The site on this protein sets a mixed chemical problem. A helix offers greasy side chains set among acidic ones, while a nearby loop and strand offer mostly polar groups and one positive charge. A binder has to cover the greasy part without leaving the charges unanswered. The target is a HicB-like antitoxin domain from Lactobacillales; antitoxins of this family neutralise a partner toxin, HicA. The binder is an antibody Fv, a heavy and a light variable domain, and residues are numbered sequentially along each chain.

Target sequence: MLFYLAVFTQGERYITVTFPDIPSAITQGKTQEEALEMAQEVLGFALEDYEKYPKASDIVELQKQHPESTIAVIGIDMAAYNRRYHSKKAPNPFD

Starting design, heavy and light chains: VH: EVQLVESGGGLVQPGGSLRLSCAASGYTSEGYSMNWVRQAPGKGLEWVGDISGDGRTINYNQNFKDRFTISRDKSKNTAYLQMNSLRAEDTAVYYCARTKEFPDKKRPGDYWGQGTLVTVSS VL: DIQMTQSPSSLSASVGDRVTITCRASESLSDNGFNYLNWFQQKPGKAPKLLIYSASNLESGVPSRFSGSGSGTDFTLTISSLQPEDFATYYCHQGYDPPWAFGQGTKVEIK

Structure prediction before any mutation:
Amino acid sequence: MLFYLAVFTQGERYITVTFPDIPSAITQGKTQEEALEMAQEVLGFALEDYEKYPKASDIVELQKQHPESTIAVIGIDMAAYNRRYHSKKAPNPFD
Amino acid sequence: EVQLVESGGGLVQPGGSLRLSCAASGYTSEGYSMNWVRQAPGKGLEWVGDISGDGRTINYNQNFKDRFTISRDKSKNTAYLQMNSLRAEDTAVYYCARTKEFPDKKRPGDYWGQGTLVTVSS
Amino acid sequence: DIQMTQSPSSLSASVGDRVTITCRASESLSDNGFNYLNWFQQKPGKAPKLLIYSASNLESGVPSRFSGSGSGTDFTLTISSLQPEDFATYYCHQGYDPPWAFGQGTKVEIK
């Protein structure tokens, strides 16, 4: 089980989600609920490209860098993700 | 394989009603929305409305002012367009088109059906 | 509501020509640096096909001669060397704020 911090930033119409430790993991959502769901999905998708997973940042330091953003802990089980996505090569719903 | 199949088009008189269906297969509806888009003969594309995969969010083009209703049956992965009080200007090919919502990047109309023709004529 | 205006409405071109189509939105389509502008290709008697999403990203299977650029309110579709299969009508589309909207279309014809 891996855990990474996600930074949620409200735009005019969408919430943008970034992962400071995983630059390729960027997504959006129309509501906080949708943005949270999308954050979980994009984390798995982005981590597929890593041979060795990045070190997670400290929440206290990250909050200092993003004082007006919401920070949440997003967890992923990469073994379960890989079994679901790679057990049978099918179109990825996130392509 | 993702497939979208529209059905229910045909000839109808002004003032009549039709219900169009968009049967979707090859994917689960989570993370996707379904759009209705129409095209009058020789004209451009006009968005009619859409419905989220869970059916909770529905958006309409105001030009249709309560004449059209969008719904879905999640168990059949099928979206519907109920059209009432039809007029000659509603004559068009009606497409359904899937939108891949986030997470990577929003991709409206990544798959389309072949369309179903609605003709409103006396 | 956001209005989408394409230019030109039609053009005639030869195989090998560089073709540029522009699209203007009445309001910015940008949010946190993402542009919710898409391009579709439609051939006679066929459903539209997604070419470019988020202003500049090519959909899978789209030839590299297609490219998209622009931000905010002004966007461009470019075909670097027109091929016979590229004679079609092209639509821009905003997926930013409902009601979603297409431009009026640009028909690309053989000269």
């Amino acid at each position: 089980m891996l855990f990474y911090l996600a930074v949620f930033t409200q735009g005019e119409r969408y919430i943008t989600v970034t992962f400071p430790d995983i630059p390729s993991a960027i997504t959006q959502g129309k509501t906080q609920e949708e943005a949270l769901e999308m954050a979980q999905e994009v984390l798995g998708f982005a981590l597929e490209d890593y041979e060795k997973y990045p070190k997670a940042s400290d929440i206290v330091e990250l909050q200092k860098q993003h004082p007006e953003s919401t920070i949440a802990v997003i967890g992923i089980d990469m073994a379960a993700y890989n079994r679901r996505y790679h057990s049978k090569k099918a179109p990825n719903p996130f392509d | 394989e993702v497939q979208l199949v529209e059905s229910g088009g045909g000839l109808v008189q002004p003032g009549g009603s039709l219900r169009l269906s968009c049967a979707a297969s090859g994917y689960t509806s989570e993370g996707y929305s379904m759009n209705w888009v129409r095209q009058a003969p020789g004209k451009g594309l006009e968005w009619v409305g859409d419905i989220s995969g869970d059916g909770r969010t529905i958006n309409y083009n105001q030009n249709f002012k309560d004449r059209f209703t969008i719904s879905r049956d999640k168990s059949k992965n099928t979206a519907y367009l109920q059209m009432n009080s039809l007029r000659a200007e509603d004559t068009a090919v009606y497409y359904c088109a899937r939108t891949k919502e986030f997470p990577d990047k929003k991709r409206p109309g990544d798959y389309w059906g072949q369309g179903t023709l609605v003709t409103v004529s006396s | 509501d956001i209005q989408m205006t394409q230019s030109p409405s039609s053009l005639s071109a030869s195989v090998g020509d560089r073709v540029t189509i522009t699209c203007r939105a009445s309001e910015s389509l940008s949010d946190n640096g993402f542009n919710y502008l898409n391009w579709f290709q439609q051939k006679p008697g066929k459903a539209p096909k997604l070419l470019i999403y988020s202003a500049s990203n090519l959909e899978s299977g789209v030839p590299s001669r297609f490219s998209g650029s622009g931000s905010g309110t002004d966007f461009t579709l470019t075909i670097s060397s027109l091929q016979p299969e590229d004679f079609a009508t092209y639509y821009c589309h905003q997926g930013y704020d409902p009601p979603w909207a297409f431009g009026q279309g640009t028909k690309v014809e053989i000269k």

On the target, helix residues M38, V42 and F45 supply the greasy surface, and E34, E37, E41, E48 and D49 supply the negative charge. Y81, Y85 and H86 lie on a second helix. Strand residues T9, T16 and I26 and the loop residues G11, E12, R13 and Y14 form the more polar side. All the structures and binding outcomes below are computed estimates drawn from predicted interfaces; none has been measured.

The model finds no dependable placement for the starting design, so its contacts cannot be described. It serves as the first reference.

## Variant 1: CDR-H1 and CDR-L3

The replacements are heavy E30→P / light Y96→V / light D97→E. Together they are predicted to strengthen binding, and the variant becomes the reference. In the model, heavy P30 rests against target Y85. Light V96 lies against target R13 and its backbone hydrogen-bonds to Y14, while light E97 forms a salt bridge with R13. A negative side chain facing the loop's positive one is a plausible source of gain, but there are no earlier contacts for comparison, and the three replacements cannot be separated.

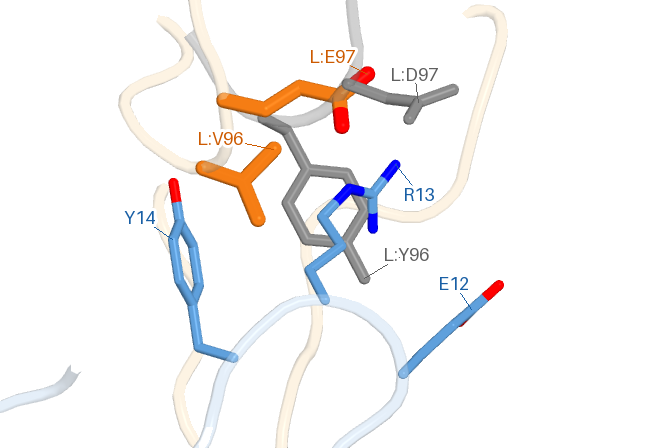
Close-up of light Y96→V and D97→E beside target E12, R13 and Y14, with the old side chains gray, the new ones orange and the target's residues blue. Here and below, any dashes link polar atoms that lie close in one sampled model; the text follows the consensus of the predictions, so the two can differ.

## Variant 2: CDR-H1 and CDR-L1

Here the replacements are heavy G31→Y / light E27→L / light D31→E. The variant is inferior to the reference by the score, and the reference stays. In the reference, light E27 pairs with target R13, and light D31 lies against G11 and R13 while its side chain hydrogen-bonds to the backbone of E12, R13 and Y14. Heavy G31 only grazes F45. The variant has no reliable placement, so its new contacts are unknown. Leucine at light 27 cannot answer the charge of R13, which may be part of the loss.

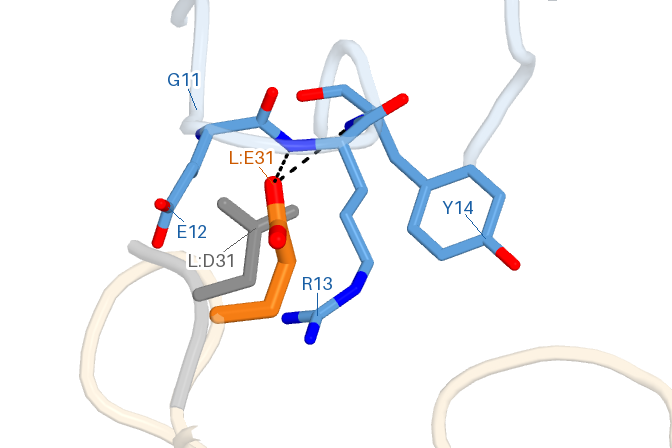
Close-up of light D31→E, with target G11, E12, R13 and Y14.

## Variant 3: CDR-H1 and CDR-H3

The next variant carries heavy T28→I / G31→L / E101→N. Predicted binding is improved, and these replacements are carried forward. Heavy L31 now sits against target E41, V42 and F45, where glycine made only slight contact with F45. Heavy I28 moves from grazing H86 to resting on Y85, and N101 gives up a faint contact with I26. The binder also resettles: heavy P30 leaves Y85 for M38 and E41, heavy P103 reaches I26, and heavy F102 leaves M38 and E41. Greasy side chains meeting a greasy patch probably help, though the gain belongs to the set.

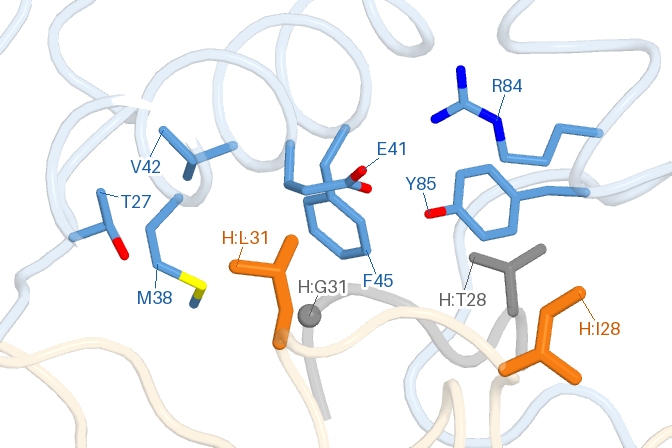
Close-up of heavy G31→L and T28→I, with target T27, M38, E41, V42, F45, R84 and Y85.

## Variant 4: CDR-H1 and CDR-L1

This variant joins heavy I28→L to light D31→Y. It is predicted to weaken binding by a large margin, so the reference is kept. The reference has heavy I28 against target Y85, and light D31 against G11, R13 and Y14 with its hydrogen bonds to the loop backbone. The model no longer places the variant with any assurance. Tyrosine is bulky and uncharged where aspartate was small and negative, a likely handicap beside R13, but the leucine may also contribute.

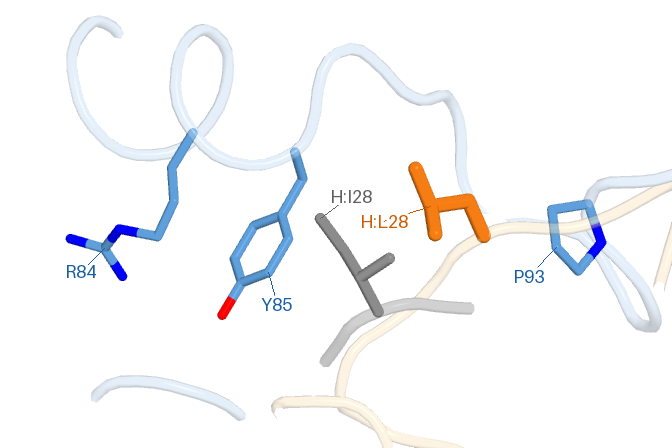
Close-up of heavy I28→L, laid onto the earlier design's pose, with target R84, Y85 and P93.

## Variant 5: CDR-H1 and CDR-L1

The replacements are heavy S29→A / light D31→Q / light N32→R. Predicted binding is greatly reduced, and the reference is unchanged. Before the replacements, heavy S29 touches target Y85 and light D31 holds the loop backbone. Light N32 hydrogen-bonds to the backbone of T9 and to T16, and also lies against T16. None of this can be traced in the variant, whose placement is uncertain. Glutamine is polar but neutral, so the missing negative charge at light 31 may matter; the model cannot apportion the loss.

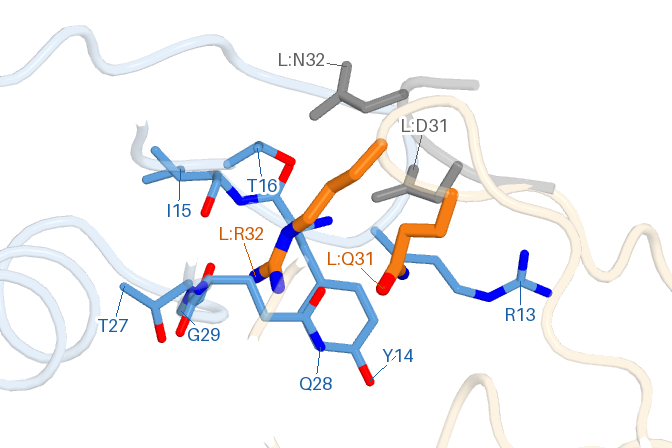
Close-up of light D31→Q and N32→R, laid onto the earlier design's pose, with target R13, Y14, I15, T16, T27, Q28 and G29.

## Variant 6: CDR-H1 and CDR-L1

Heavy S29→E and light N32→Y are made together. By the score the variant is inferior, and it is set aside. Heavy E29 leaves target Y85 for K88. Light Y32 rests against T9 and T16, and its backbone hydrogen-bonds to E12, but the asparagine's side-chain hydrogen bonds are gone. The binder also moves, taking heavy P30 off M38 and E41 and back to Y85. Tyrosine's larger ring may fit less well than the compact, polar asparagine, although the shift at heavy P30 could matter as much.

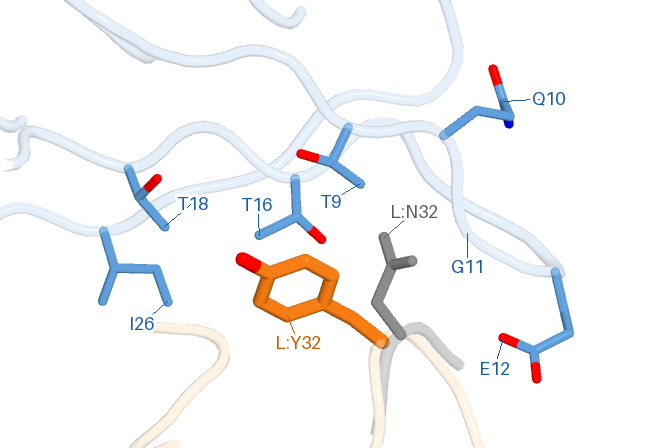
Close-up of light N32→Y, with target T9, Q10, G11, E12, T16, T18 and I26.

## Variant 7: two neighbours in CDR-H1

Heavy S29→T / P30→E changes adjacent residues. The pair is predicted to weaken binding, and the reference stands. Heavy T29 keeps no lasting contact with the target, and heavy E30 only skims Y85, where P30 had rested against M38 and E41. As the binder shifts, heavy L31 leaves V42 and light D31 leaves Y14; heavy K100 reaches F45 and F102 reaches M38 without making up the difference. A negative glutamate is probably unwelcome so near the acidic E41.

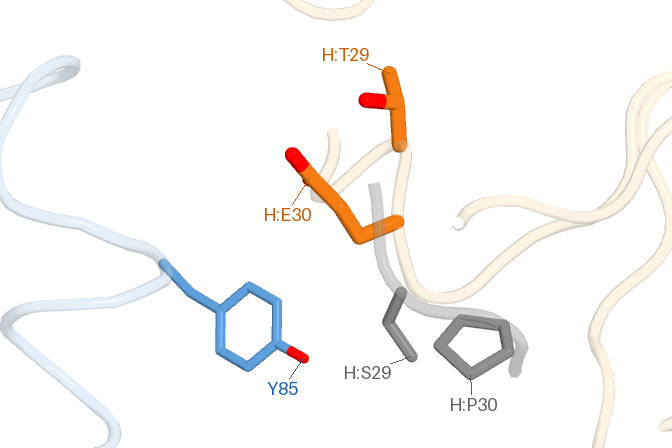
Close-up of heavy P30→E and S29→T, with the old binder laid onto the new pose and target Y85 drawn.

## Variant 8: CDR-H1 and CDR-L1

This variant combines heavy Y27→G with light N32→Q. Predicted binding is reduced, and neither replacement is retained. Heavy Y27 had covered target F45; glycine merely brushes N92 and F94. Light Q32 keeps a hydrogen bond to T16, gains one to the backbone of Y14 and touches G11, but loses the bond to T9. Light D31 also comes away from Y14, and light E97 lies less closely against R13. Glycine has no side chain with which to cover F45, a probable part of the cost.

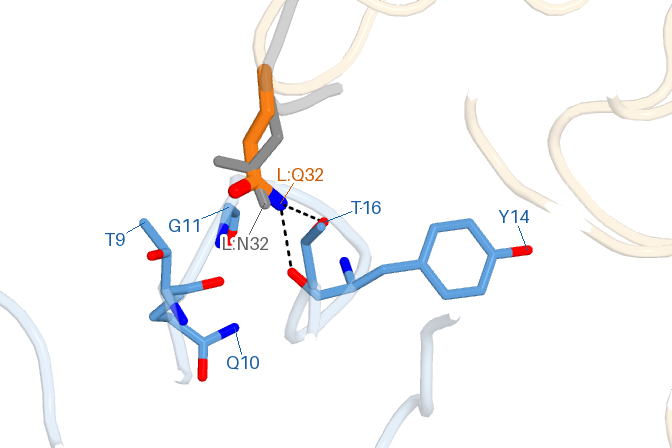
Close-up of light N32→Q, with target T9, Q10, G11, Y14 and T16.

## Variant 9: the two tyrosines of CDR-H1

Heavy Y27→W / Y32→S replaces both tyrosines that rest on target F45. The variant is inferior by the score, and the reference remains. Tryptophan at 27 turns to Y85 and serine at 32 to F94, leaving F45 without either partner. In the shifted pose heavy I28 leaves Y85, P30 leaves E41 and L31 trades V42 for M38, while light Y36 gains Y14. Serine is small and polar, so it probably cannot replace an aromatic ring here.

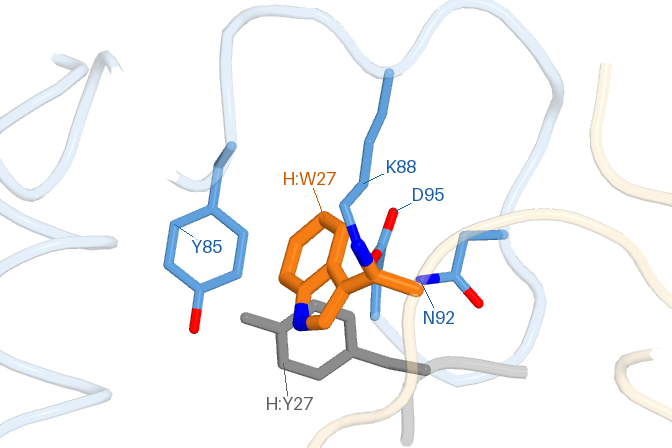
Close-up of heavy Y27→W, with the old binder laid onto the new pose and target Y85, K88, N92 and D95 drawn.

## Variant 10: three positions in CDR-H1

The replacements are heavy Y27→V / P30→L / Y32→R. They are predicted to weaken binding severely, and the reference is kept. Both tyrosines had lain on target F45, and P30 on M38 and E41. The model offers no trustworthy position for the variant. Removing two aromatic rings from F45 at once is a reasonable suspect, but leucine at 30 changes too, so the cause stays open.

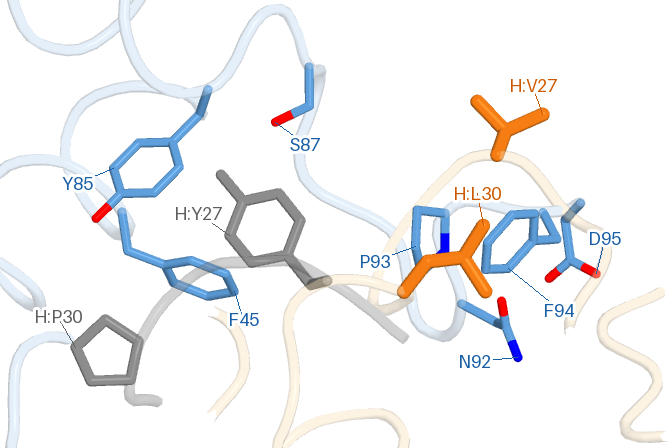
Close-up of heavy P30→L and Y27→V, laid onto the earlier design's pose, with target F45, Y85, S87, N92, P93, F94 and D95.

## Variant 11: CDR-H3 and CDR-L3

Heavy P103→T / light E97→W / light P98→F form the next variant. Predicted binding falls steeply, and none of the three is adopted. Heavy P103 had rested on target I26, T27 and Q28, and light E97 had paired with R13; light P98 was only marginally near Y14. With the variant's placement unresolved, the new contacts are unknown. Tryptophan has no charge to offer R13, which may explain part of the fall.

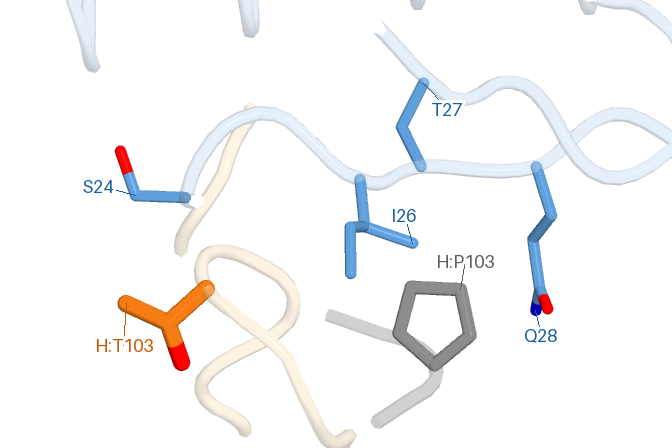
Close-up of heavy P103→T, laid onto the earlier design's pose, with target S24, I26, T27 and Q28.

## Variant 12: CDR-H2 and CDR-H3

This variant makes heavy S52→R / P103→L / D104→L. It is superior by the score and becomes the reference. Serine 52 had no lasting contact, whereas heavy R52 forms salt bridges with target E34 and E37. Heavy L103 keeps the proline's contacts with I26, T27 and Q28, and heavy L104 moves from I26 to F45. After a shift in pose, heavy R107 reaches F45 and pairs with D49, and light F34 touches T16. Some contacts go: heavy I28 with Y85, heavy F102 with V42, and light Y36 with Q28. A positive charge facing two negative ones is a likely benefit, but its share is not isolated.

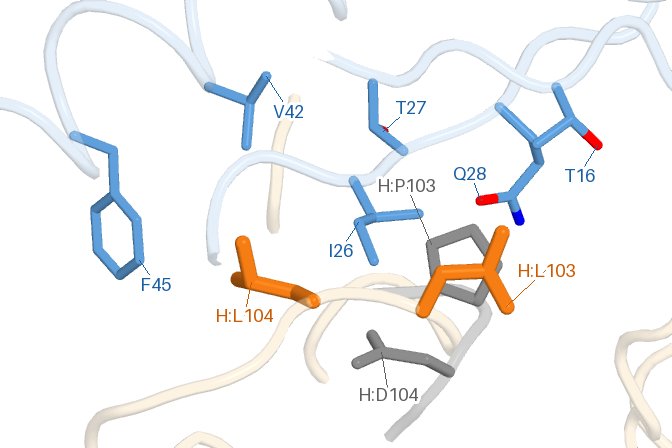
Close-up of heavy P103→L and D104→L, with target T16, I26, T27, Q28, V42 and F45.

## Variant 13: CDR-H2, CDR-H3 and CDR-L1

The replacements are heavy R52→H / L103→A / light D31→F. Predicted binding is much weaker, and the reference stays. At stake are heavy R52's salt bridges to target E34 and E37, heavy L103's contacts with I26, T27 and Q28, and light D31's hold on the loop backbone. The variant cannot be placed with assurance. Phenylalanine has neither charge nor hydrogen-bonding side chain to stand in for aspartate, though any of the three may be to blame.

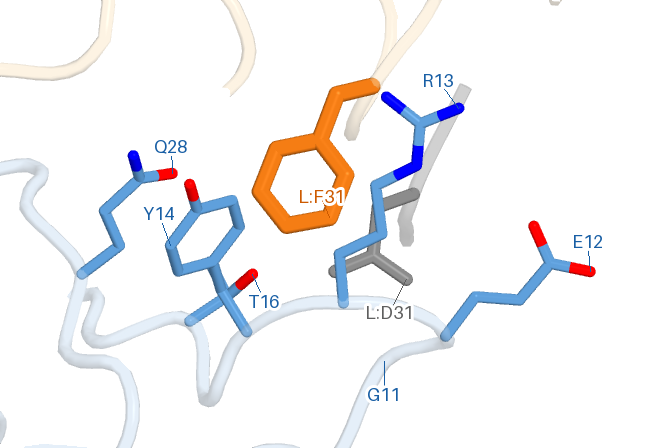
Close-up of light D31→F, with target G11, E12, R13, Y14, T16 and Q28.

## Variant 14: CDR-H1 and CDR-H2

Heavy I28→T and R52→S are tested together. The variant is far inferior by the score, and the reference is unchanged. Position 28 brushes target Y85 before and after, but heavy S52 makes no lasting contact where arginine had paired with E34 and E37. The pose shifts too: heavy L103 leaves I26 for S24, L104 and R107 leave F45, and F102 gains V42. Serine is neutral, so it cannot answer the two glutamates. That points towards position 52 without proving it.

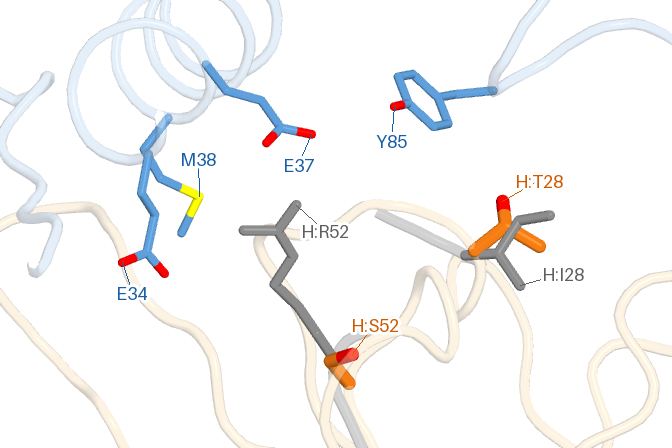
Close-up of heavy R52→S and I28→T, with target E34, E37, M38 and Y85.

## Variant 15: CDR-H1, CDR-H3 and CDR-L1

Here heavy I28→F / R107→K / light D31→S are introduced. They are predicted to weaken binding strongly, and the reference is retained. Heavy R107 had paired with target E48 and D49, rested on F45, E48 and F94, and hydrogen-bonded to the backbone of F45. Light D31 had held the E12–Y14 backbone. The variant's own contacts cannot be read. Lysine preserves the positive charge, so charge alone would not explain a loss at 107; serine does remove the negative charge at light 31, a possible factor.

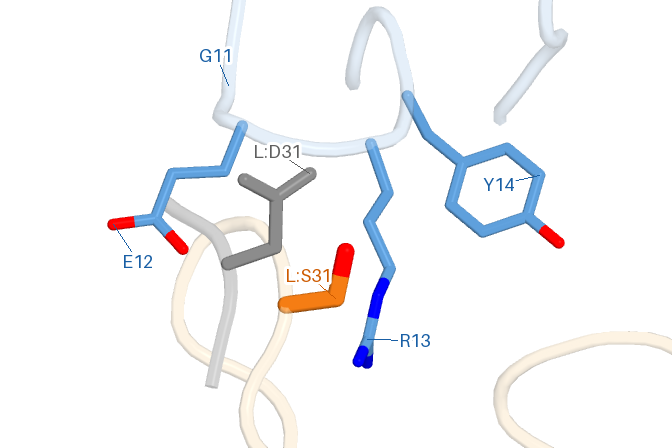
Close-up of light D31→S, with target G11, E12, R13 and Y14.

## Variant 16: CDR-H1 and CDR-L1

The variant carries heavy Y27→I / I28→M / light D31→E. Predicted binding is sharply reduced, and the reference holds. Heavy I27 loses the tyrosine's contact with target Y85, though M28 now rests there. Light E31 keeps the hydrogen bonds to the loop backbone and pairs with R13, but also comes close to E12. Light S30 gains a backbone hydrogen bond to R13. Elsewhere, heavy L104 swaps F45 for I26, and R107 loses both F45 and D49. Repulsion between E31 and E12 may contribute, but the contacts do not settle the cause.

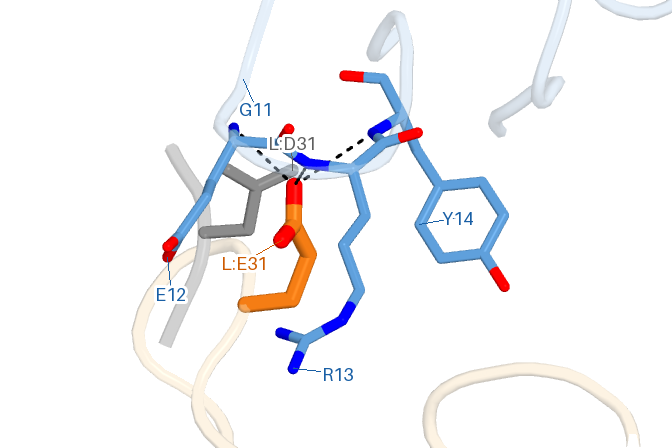
Close-up of light D31→E, with target G11, E12, R13 and Y14.

## Variant 17: CDR-H3 and CDR-L3

Heavy K100→L is paired with light G95→R. The variant is predicted to strengthen binding and becomes the reference. Lysine 100 had no lasting contact; heavy L100 rests on target F45. Heavy L104 moves from F45 to I26. Light 95 stays at the margin of Y14 with either residue, so the contacts give no clear role to the arginine. A greasy leucine against an aromatic ring is the likelier source of the gain, though the two replacements were not separated.

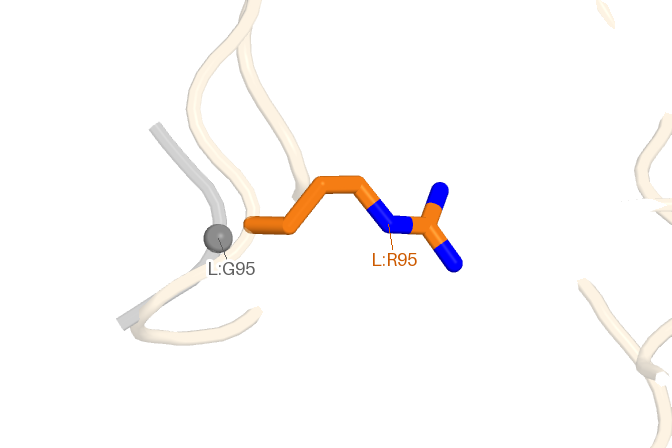
Close-up of light G95→R, with no target residue close enough to be drawn.

## Variant 18: CDR-H2, CDR-H3 and CDR-L1

The replacements are heavy R52→K / N101→S / light F34→D. The variant is inferior by the score, and the reference is kept. Heavy K52 pairs with target E34 but no longer with E37. Heavy S101 loses a faint contact with T27 and Q28, and light D34 only grazes T16 and I26, where phenylalanine had rested. Heavy L104 regains F45 and light D31 regains Y14. A charged aspartate is a poor substitute for an aromatic ring against I26, which may account for some of the loss.

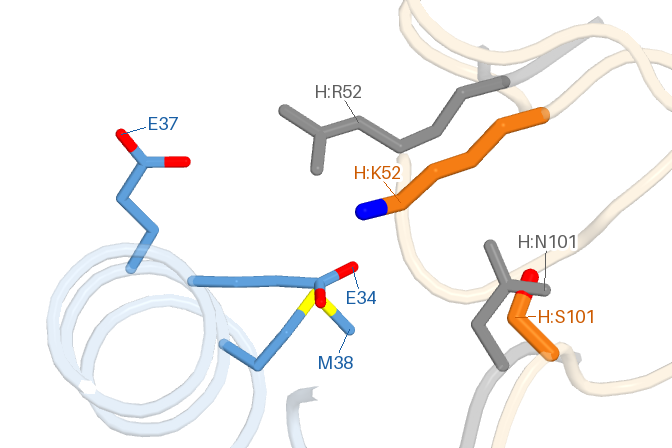
Close-up of heavy R52→K and N101→S, with target E34, E37 and M38.

## The best design and what this target wants

The overall best is variant 17, predicted to bind far better than the starting design. Its modelled interface carries moderate confidence.

Final design, heavy and light chains: VH: EVQLVESGGGLVQPGGSLRLSCAASGYISPLYSMNWVRQAPGKGLEWVGDIRGDGRTINYNQNFKDRFTISRDKSKNTAYLQMNSLRAEDTAVYYCARTLNFLLKKRPGDYWGQGTLVTVSS VL: DIQMTQSPSSLSASVGDRVTITCRASESLSDNGFNYLNWFQQKPGKAPKLLIYSASNLESGVPSRFSGSGSGTDFTLTISSLQPEDFATYYCHQRVEPPWAFGQGTKVEIK

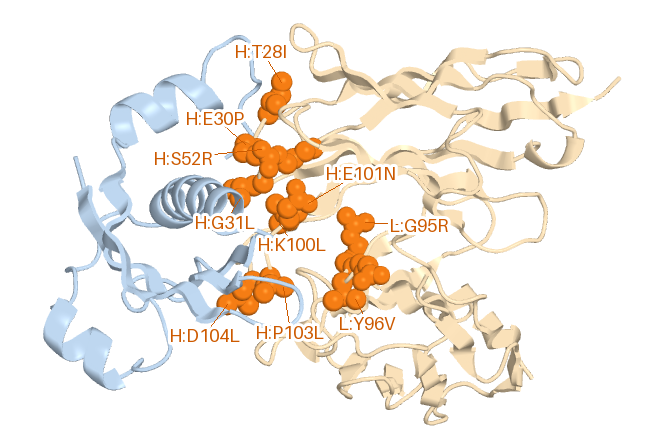
The whole final complex, with the target pale blue, the binder pale orange and the side chains that differ from the start shown as orange spheres.

The predictions favor a division of labour between the chains. The heavy chain covers the target's greasy helix surface and I26. Y27, L31, L100 and F102 gather around F45, P30 rests on M38 and E41, and L103 and L104 meet I26. These positions want greasy or aromatic side chains. At 27, glycine, tryptophan, valine and isoleucine all accompany predicted losses; at 30, so do glutamate and leucine.

Around that patch, the heavy chain needs positive charge. R52 and R56 pair with E37, R52 also with E34, and R107 with E48 and D49. Histidine, serine and lysine at 52 all belong to weaker variants, as does lysine at 107, so arginine is the safer choice.

The light chain needs the opposite charge near R13, supplied by E27, D31 and E97. D31 also holds the loop backbone, and every variant that replaces it, even with glutamate, is predicted to be worse. N32 likewise looks best left as a compact, polar asparagine beside T9 and T16, and F34 as an aromatic ring against T16 and I26.

What to avoid, then, is negative charge facing the acidic helix, loss of negative charge around R13, and small or polar substitutes where rings cover F45. Since every variant combined replacements, these are well-supported suspicions about positions rather than isolated effects.